# A helical minibinder on a bacterial nucleotidyltransferase domain

The binder covers a stretch of a bacterial nucleotidyltransferase domain-containing protein where acidic strand residues lie between two partly hydrophobic patches of helix and loop. The binder itself has 73 residues, with two helices joined by a loop.

Target sequence: MSTSRTAQLQPIQRPPVDEALIQEIVQRIVSAFHPRRIILFGSRARGVHKAESDVDLFVEMESDLHPIKRRTQIPRLFHRQWWSMDLVVKTPEEVARERNSLVSLVPQIEREGRVLHERSGGCPSGQRSHDSPRETT

Starting binder: DDEIDPIIERFMFRLRKYFHKMINRLQKMIMIYYDDDDYDDEVYYRFEKFQKEIEQILKEIFQMIEKLRKRMN

In silico complex, binder last:
Amino acid sequence: MSTSRTAQLQPIQRPPVDEALIQEIVQRIVSAFHPRRIILFGSRARGVHKAESDVDLFVEMESDLHPIKRRTQIPRLFHRQWWSMDLVVKTPEEVARERNSLVSLVPQIEREGRVLHERSGGCPSGQRSHDSPRETT
Amino acid sequence: DDEIDPIIERFMFRLRKYFHKMINRLQKMIMIYYDDDDYDDEVYYRFEKFQKEIEQILKEIFQMIEKLRKRMN
């Protein structure tokens, strides 16, 4: 019975963290928590990452839970993963307060991150036309 | 000043990330020692107060760094 040897080899030879995996991660979070936004930040968003680099994700979502509790819920979606995830979880109210904070990652994440998901119901003008919302200035 | 400015920006970013990771590790330790249904509001309040105190110190450091950058430019 060679099943145990095959199982040991499979955990050692893990697939790379690529765009397909990142999109799968995003989709699972979206399905479970319906966040307002998910933004990739850090080295992977800047394109200077290594294969073993963290997946740095910012998740903005409404929540009545205590901040400590809501930050533990997302990792529970991913049992025994081979990739490392670093989460920043904020409510819309926290995002608003932190946009002017020198010590918060939020301003840098919003400035330099790559948006992977944005809930369409929160952007009325962007949904009713194919105009480029980024060029409305 | 060309080489110094990017070094300072990288240092400030690394401090923010280090702080974020430290806070997350502390939160995970708190959740290990307390049941999900039996948390104590006083523990969460003390943790938030501690986090804000450290953020204030870091803010003062960043403000000092910015003043030094202005004097060099």

All structures and outcomes here are computed, and none has been confirmed by experiment. Every mutation is in the binder, and target residues are marked as such. Each mutant is made from and compared with the template, the best design so far.

## The central strand and its flanking patches

Problem 1. H20 hydrogen-bonds to target D86 and the L87 backbone and rests on V88 and L105. Q27 contacts target I68 and hydrogen-bonds to R71, while D36 has no steady partner. Is the H20Q/Q27E/D36N mutant predicted to enhance binding?

Solution. No, predicted binding falls, and no reliable pose emerges. Losing a ring that both packs and hydrogen-bonds is one plausible cause.

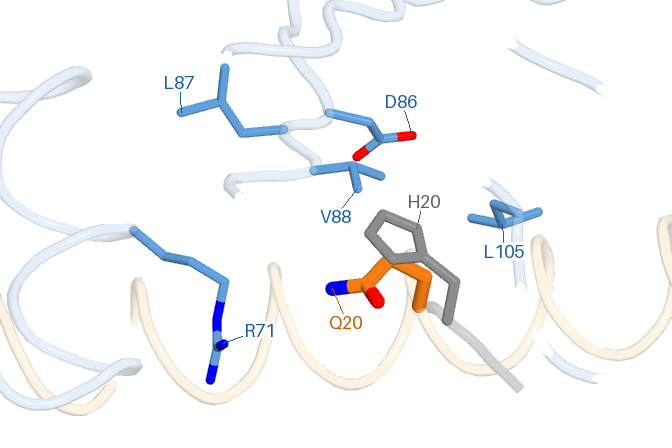
H20Q near target D86, L87, V88 and L105, with the old side chain gray, the new one orange and target residues blue. Throughout, dashed lines are the polar contacts of just the one model drawn; a bond that most other predictions lack is treated as absent in the text.

Problem 2. F13 lies against target Q108, and Y44 against target H66 and I68. Does the modelled F13V/Y44N mutant hold on more tightly?

Solution. Seemingly not; its grip loosens and its placement becomes uncertain. Smaller side chains probably cover less surface than the two rings.

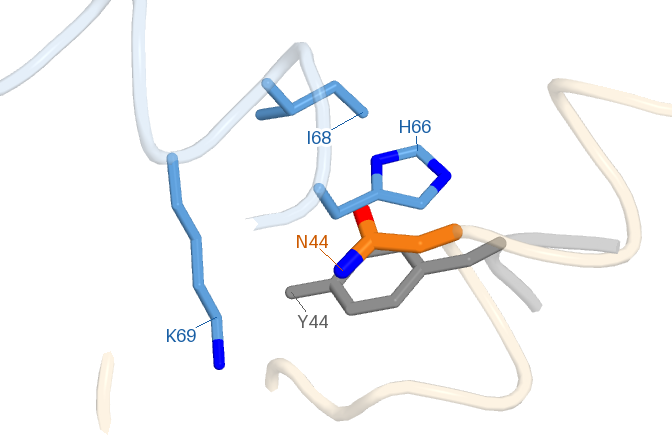
Y44N beside target H66, I68 and K69.

Problem 3. M31 touches target I68 and T72, D37 grazes target K69, and F62 sits on target L102 and V103. Is M31Q/D37G/F62L likely to reinforce the predicted interaction?

Solution. Yes, and this mutant becomes the template. Q31 keeps only target T72, while G37 and L62 retain their predecessors' contacts. Binder Y39 and Q27 gain contacts with target I68, and E48 with target H66, though E55 slips from target V103. Glycine may let the loop settle, but no mutation can be credited alone.

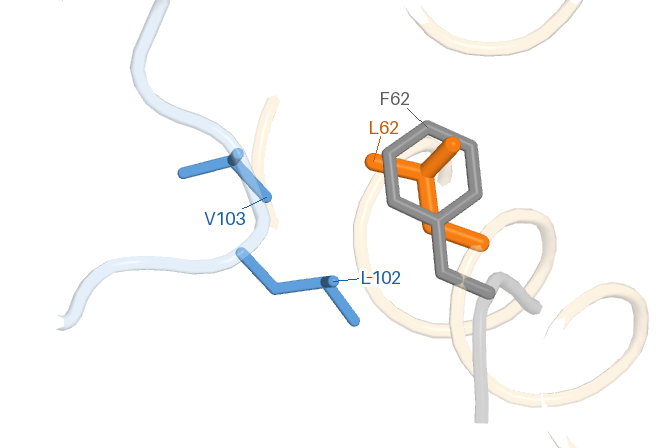
F62L against target L102 and V103.

Problem 4. E9 brushes target Q108, D36 now forms a salt bridge with target R76, and F47 rests on target I68. How does E9F/D36T/F47Y change predicted binding?

Solution. It erodes it severely. Y47 stays on target I68, but F9 and T36 find no steady partners. Binder D35 takes over the salt bridge, while Y39 and Q27 lose their recent gains, perhaps because the loop shifts.

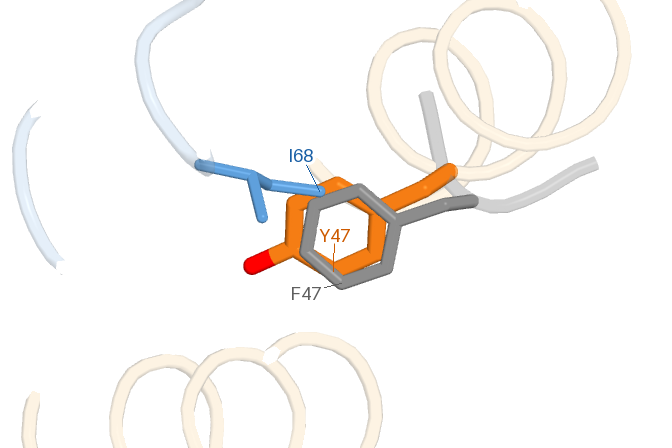
F47Y next to target I68.

## Along both helices

Problem 5. R10 pairs with target E112 while lying against the like-charged R46. E48 hydrogen-bonds to target H66, and L62 contacts target L102 and V103. Is R10I/E48M/L62F predicted to bind more strongly than the template?

Solution. No, far more weakly, with no dependable pose. The starting binder docks with F62, so the lost polar partners are the likelier cause.

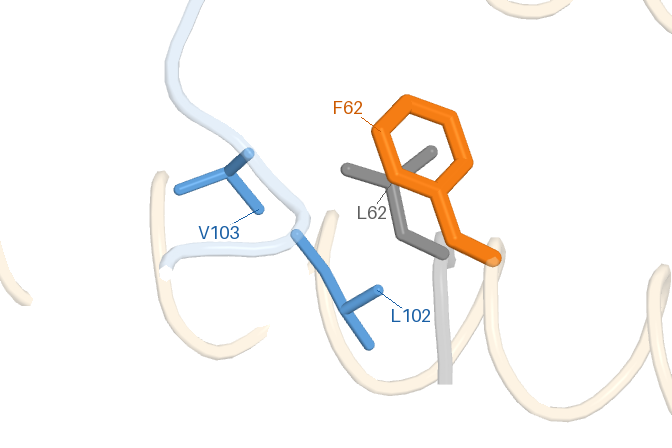
L62F beside target L102 and V103.

Problem 6. R10 pairs with target E112, F13 now nestles against target F41, L105 and Q108, and Q27 hydrogen-bonds to target R71 and the I68 backbone. Does R10Y/F13T/Q27Y enhance predicted binding?

Solution. No, it reduces it. Y10 has no lasting contact, T13 only skims target Q108, and Y27 packs without hydrogen bonds. These losses apparently outweigh a new salt bridge from binder K17 to target D86.

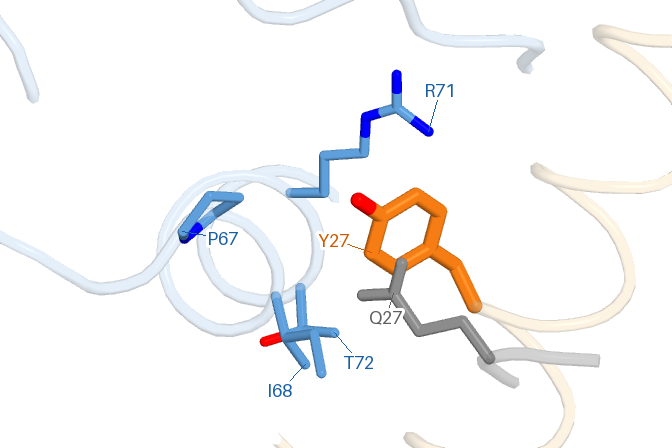
Q27Y among target P67, I68, R71 and T72.

Problem 7. R16 hydrogen-bonds to the target L102 backbone and lies across V103 and L105. Q27 bonds to target I68 and R71, and E55 grazes target V103. Does the modelled R16K/Q27Y/E55W mutant hold on more tightly?

Solution. Seemingly not; its grip loosens. K16 keeps arginine's contacts and adds the target S104 backbone, while W55 gains nothing. Y27 again lacks hydrogen bonds, and binder Y44 and F47 lose target H66 and I68 respectively, suggesting that its bulk disturbs this patch.

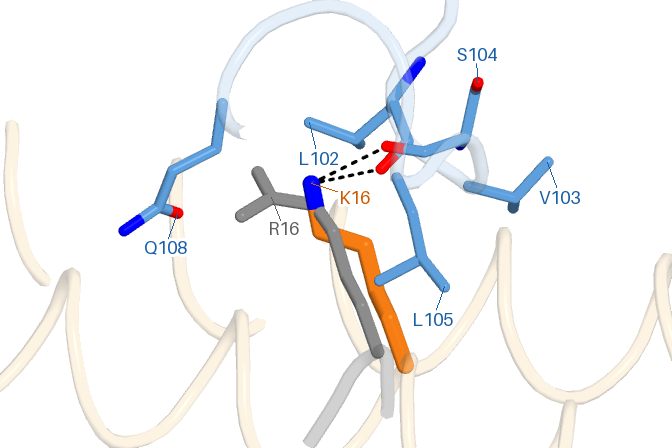
R16K along target L102, V103, S104 and L105.

Problem 8. K17 forms a salt bridge with target D56, E48 bonds to target H66, and L58 touches target V103. Is K17I/E48R/L58I likely to reinforce the predicted interaction?

Solution. No, it is likely badly undermined, and docking becomes unreliable. Isoleucine cannot pair with an aspartate, and the charge reversal at 48 may add to the cost.

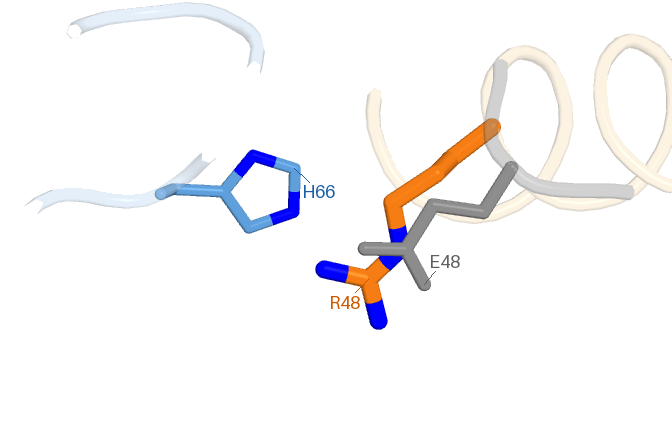
E48R near target H66, with the mutant laid onto the template's pose.

Problem 9. H20 bonds to target D86 and L87 and packs against V88 and L105. Q27 bonds to target I68 and R71, and L62 covers target L102 and V103. How does H20N/Q27D/L62V change predicted binding?

Solution. It erodes it. N20 keeps the hydrogen bonds but misses target V88. D27 forms a salt bridge with target R71 but loses the backbone bond, and V62 keeps its partners. Shorter side chains may fill the interface less well.

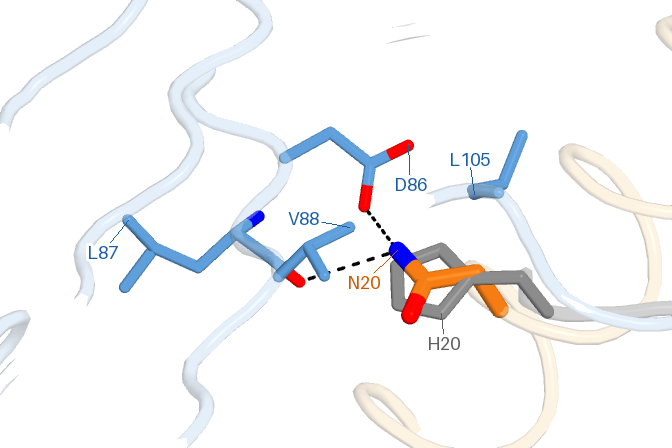
H20N facing target D86, L87, V88 and L105.

## The front half of helix 1 and its partners

Problem 10. F13 contacts target F41, L105 and Q108, E48 bonds to target H66, and E55 skims target V103. Is F13Q/E48N/E55Y predicted to bind more strongly than the template?

Solution. No, about equally, so the template stays. Q13 keeps target Q108 and hydrogen-bonds to E112, Y55 settles on target V103, and binder R16 bonds to target Q108. These gains may offset the lost ring and N48's lack of a partner.

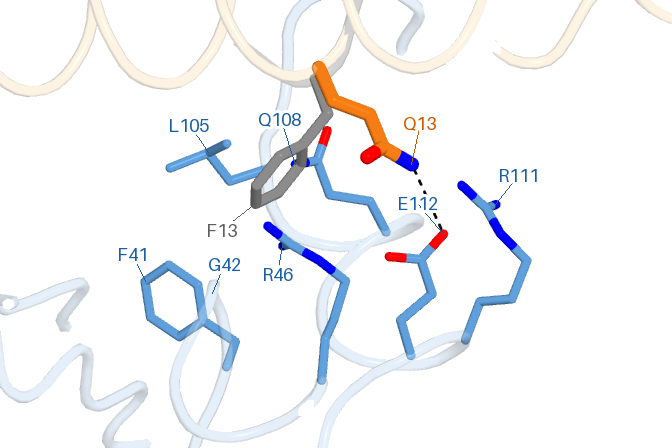
F13Q amid target F41, L105, Q108 and E112.

Problem 11. E9 and E55 lightly touch target Q108 and V103 respectively, and R10 pairs with target E112. Does E9R/R10V/E55G enhance predicted binding?

Solution. No, it reduces it sharply, leaving no trustworthy pose. Valine cannot form the salt bridge, and glycine may destabilize helix 2.

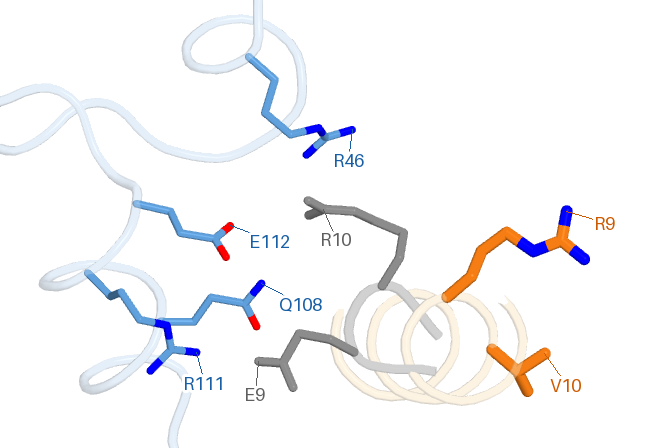
E9R and R10V near target R46, Q108 and E112, with the mutant laid onto the template's pose.

Problem 12. F13 and H20 flank target L105, and H20 also bonds to target D86 and L87. Does the modelled F13K/H20Q mutant hold on more tightly?

Solution. Seemingly not; its grip loosens greatly and the pose is uncertain. Removing both rings probably leaves the hydrophobic surface around target L105 poorly covered.

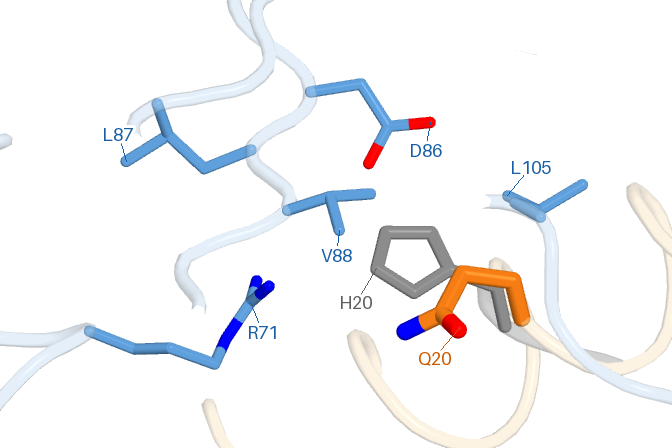
H20Q beside target D86, L87, V88 and L105.

Problem 13. R16 bonds to the target L102 backbone, K17 pairs with target D56, and Y44 rests on target H66 and I68. Is R16I/K17R/Y44F likely to reinforce the predicted interaction?

Solution. No, it is likely much weakened, without a clear pose. Isoleucine's side chain cannot hydrogen-bond, and arginine may fit poorly at 17 despite keeping the charge.

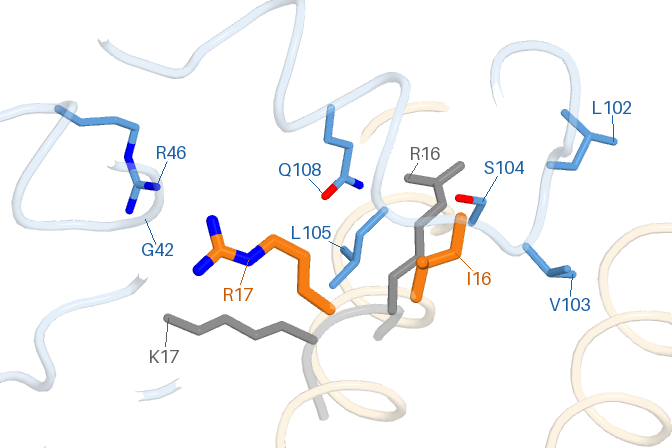
R16I and K17R near target L102, V103, L105 and Q108.

Problem 14. K17 and D36 form salt bridges with target D56 and R76 respectively, and L58 contacts target V103. How does K17N/D36T/L58I change predicted binding?

Solution. It erodes it heavily, and no firm placement remains. Lost charge pairing could explain this, though L58I also recurs from mutant 8.

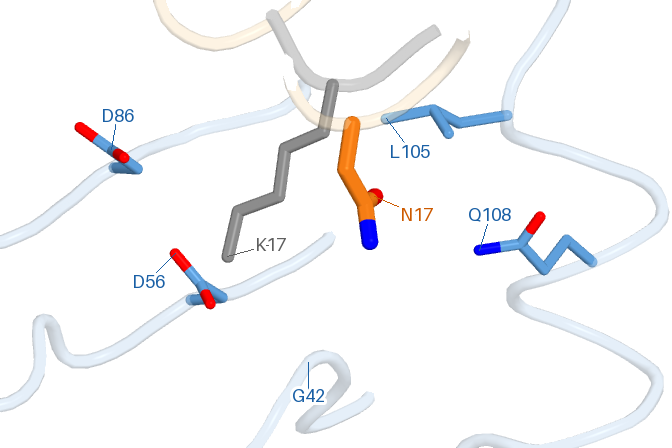
K17N near target D56, D86 and L105.

## The patch around target H66, I68 and R71

Problem 15. Q27 hydrogen-bonds to target R71 and the I68 backbone, and E55 grazes target V103. Is Q27E/E55Q predicted to bind more strongly than the template?

Solution. No, about equally, and it is not kept. E27 gives up the backbone bond and gains a salt bridge with target R71, plausibly an even trade. Q55 remains peripheral.

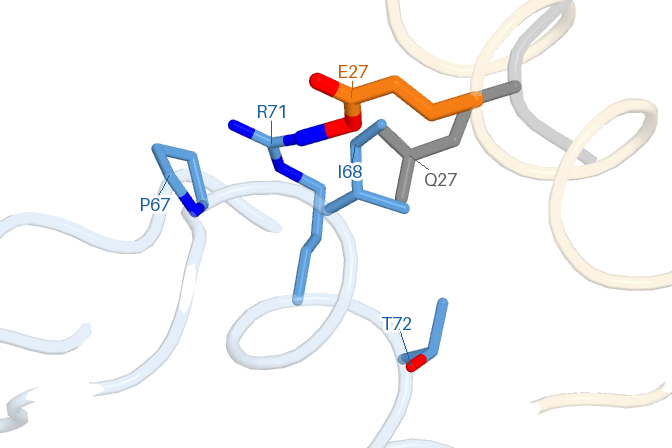
Q27E among target P67, I68, R71 and T72.

Problem 16. F47 rests on target I68, and E48 bonds to target H66. Does F47Y/E48D enhance predicted binding?

Solution. Yes, and this mutant becomes the template. Y47 spans target H66 and I68, while the shorter D48 keeps its hydrogen bond, perhaps allowing a closer fit. Binder Y39 reaches target K69 and E55 regains target V103, although Q27 loses its backbone bond. F47Y also appears in mutant 4, so its effect may depend on the accompanying mutations.

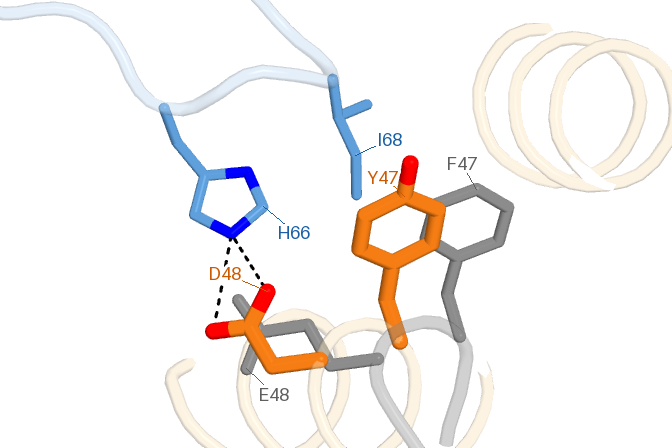
F47Y and E48D against target H66 and I68.

Problem 17. K28 and D40 have no steady partners, and Y44 lies on target H66 and I68. Does the modelled K28T/D40Q/Y44F mutant hold on more tightly?

Solution. Seemingly yes, and it is kept. T28 hydrogen-bonds to target R71, as does the binder N24 backbone. F44 extends its packing to target K69, which Q40 brushes. Binder D36 loses target R76, and G37 and Y39 also shed contacts. Removing a lysine near target R71 may ease repulsion, though the mutations' shares are unknown.

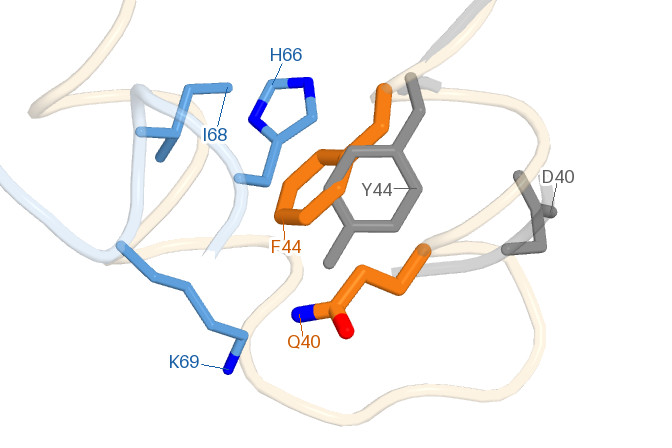
Y44F and D40Q beside target H66, I68 and K69.

## The whole interface

Mutant 17 is the best overall, with a confident modelled interface and far better predicted binding than the start. It carries K28T, M31Q, D37G, D40Q, Y44F, F47Y, E48D and F62L.

Final binder: DDEIDPIIERFMFRLRKYFHKMINRLQTMIQIYYDDGDYQDEVFYRYDKFQKEIEQILKEILQMIEKLRKRMN

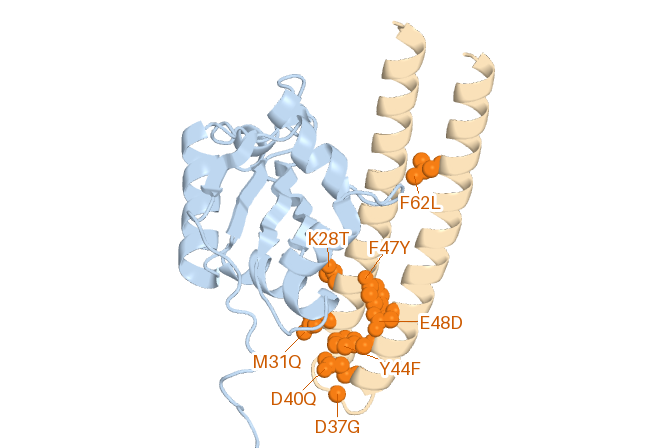
The final complex, with the target pale blue, the binder pale orange and side chains that differ from the start as orange spheres.

Since mutations always come in groups, preferences at single positions are inferences. On helix 1, the predictions favor arginine at 10 and 16, lysines at 17 and 21 facing target D56 and D54, and histidine at 20 with N24 against target D86 and L87. Position 13 suits phenylalanine, though glutamine is tolerated in one combination.

Around target H66, I68 and R71, they favor glutamine or glutamate at 27, threonine at 28, aromatic rings at 44 and 47, and aspartate at 48. Leucines at 58 and 62 cover the patch at target L102 and V103, while position 55 accepts some variety.

The predictions argue against replacing R10, R16, K17 or H20, against tyrosine at 27, and against small β-branched side chains at 13, 58 or 62.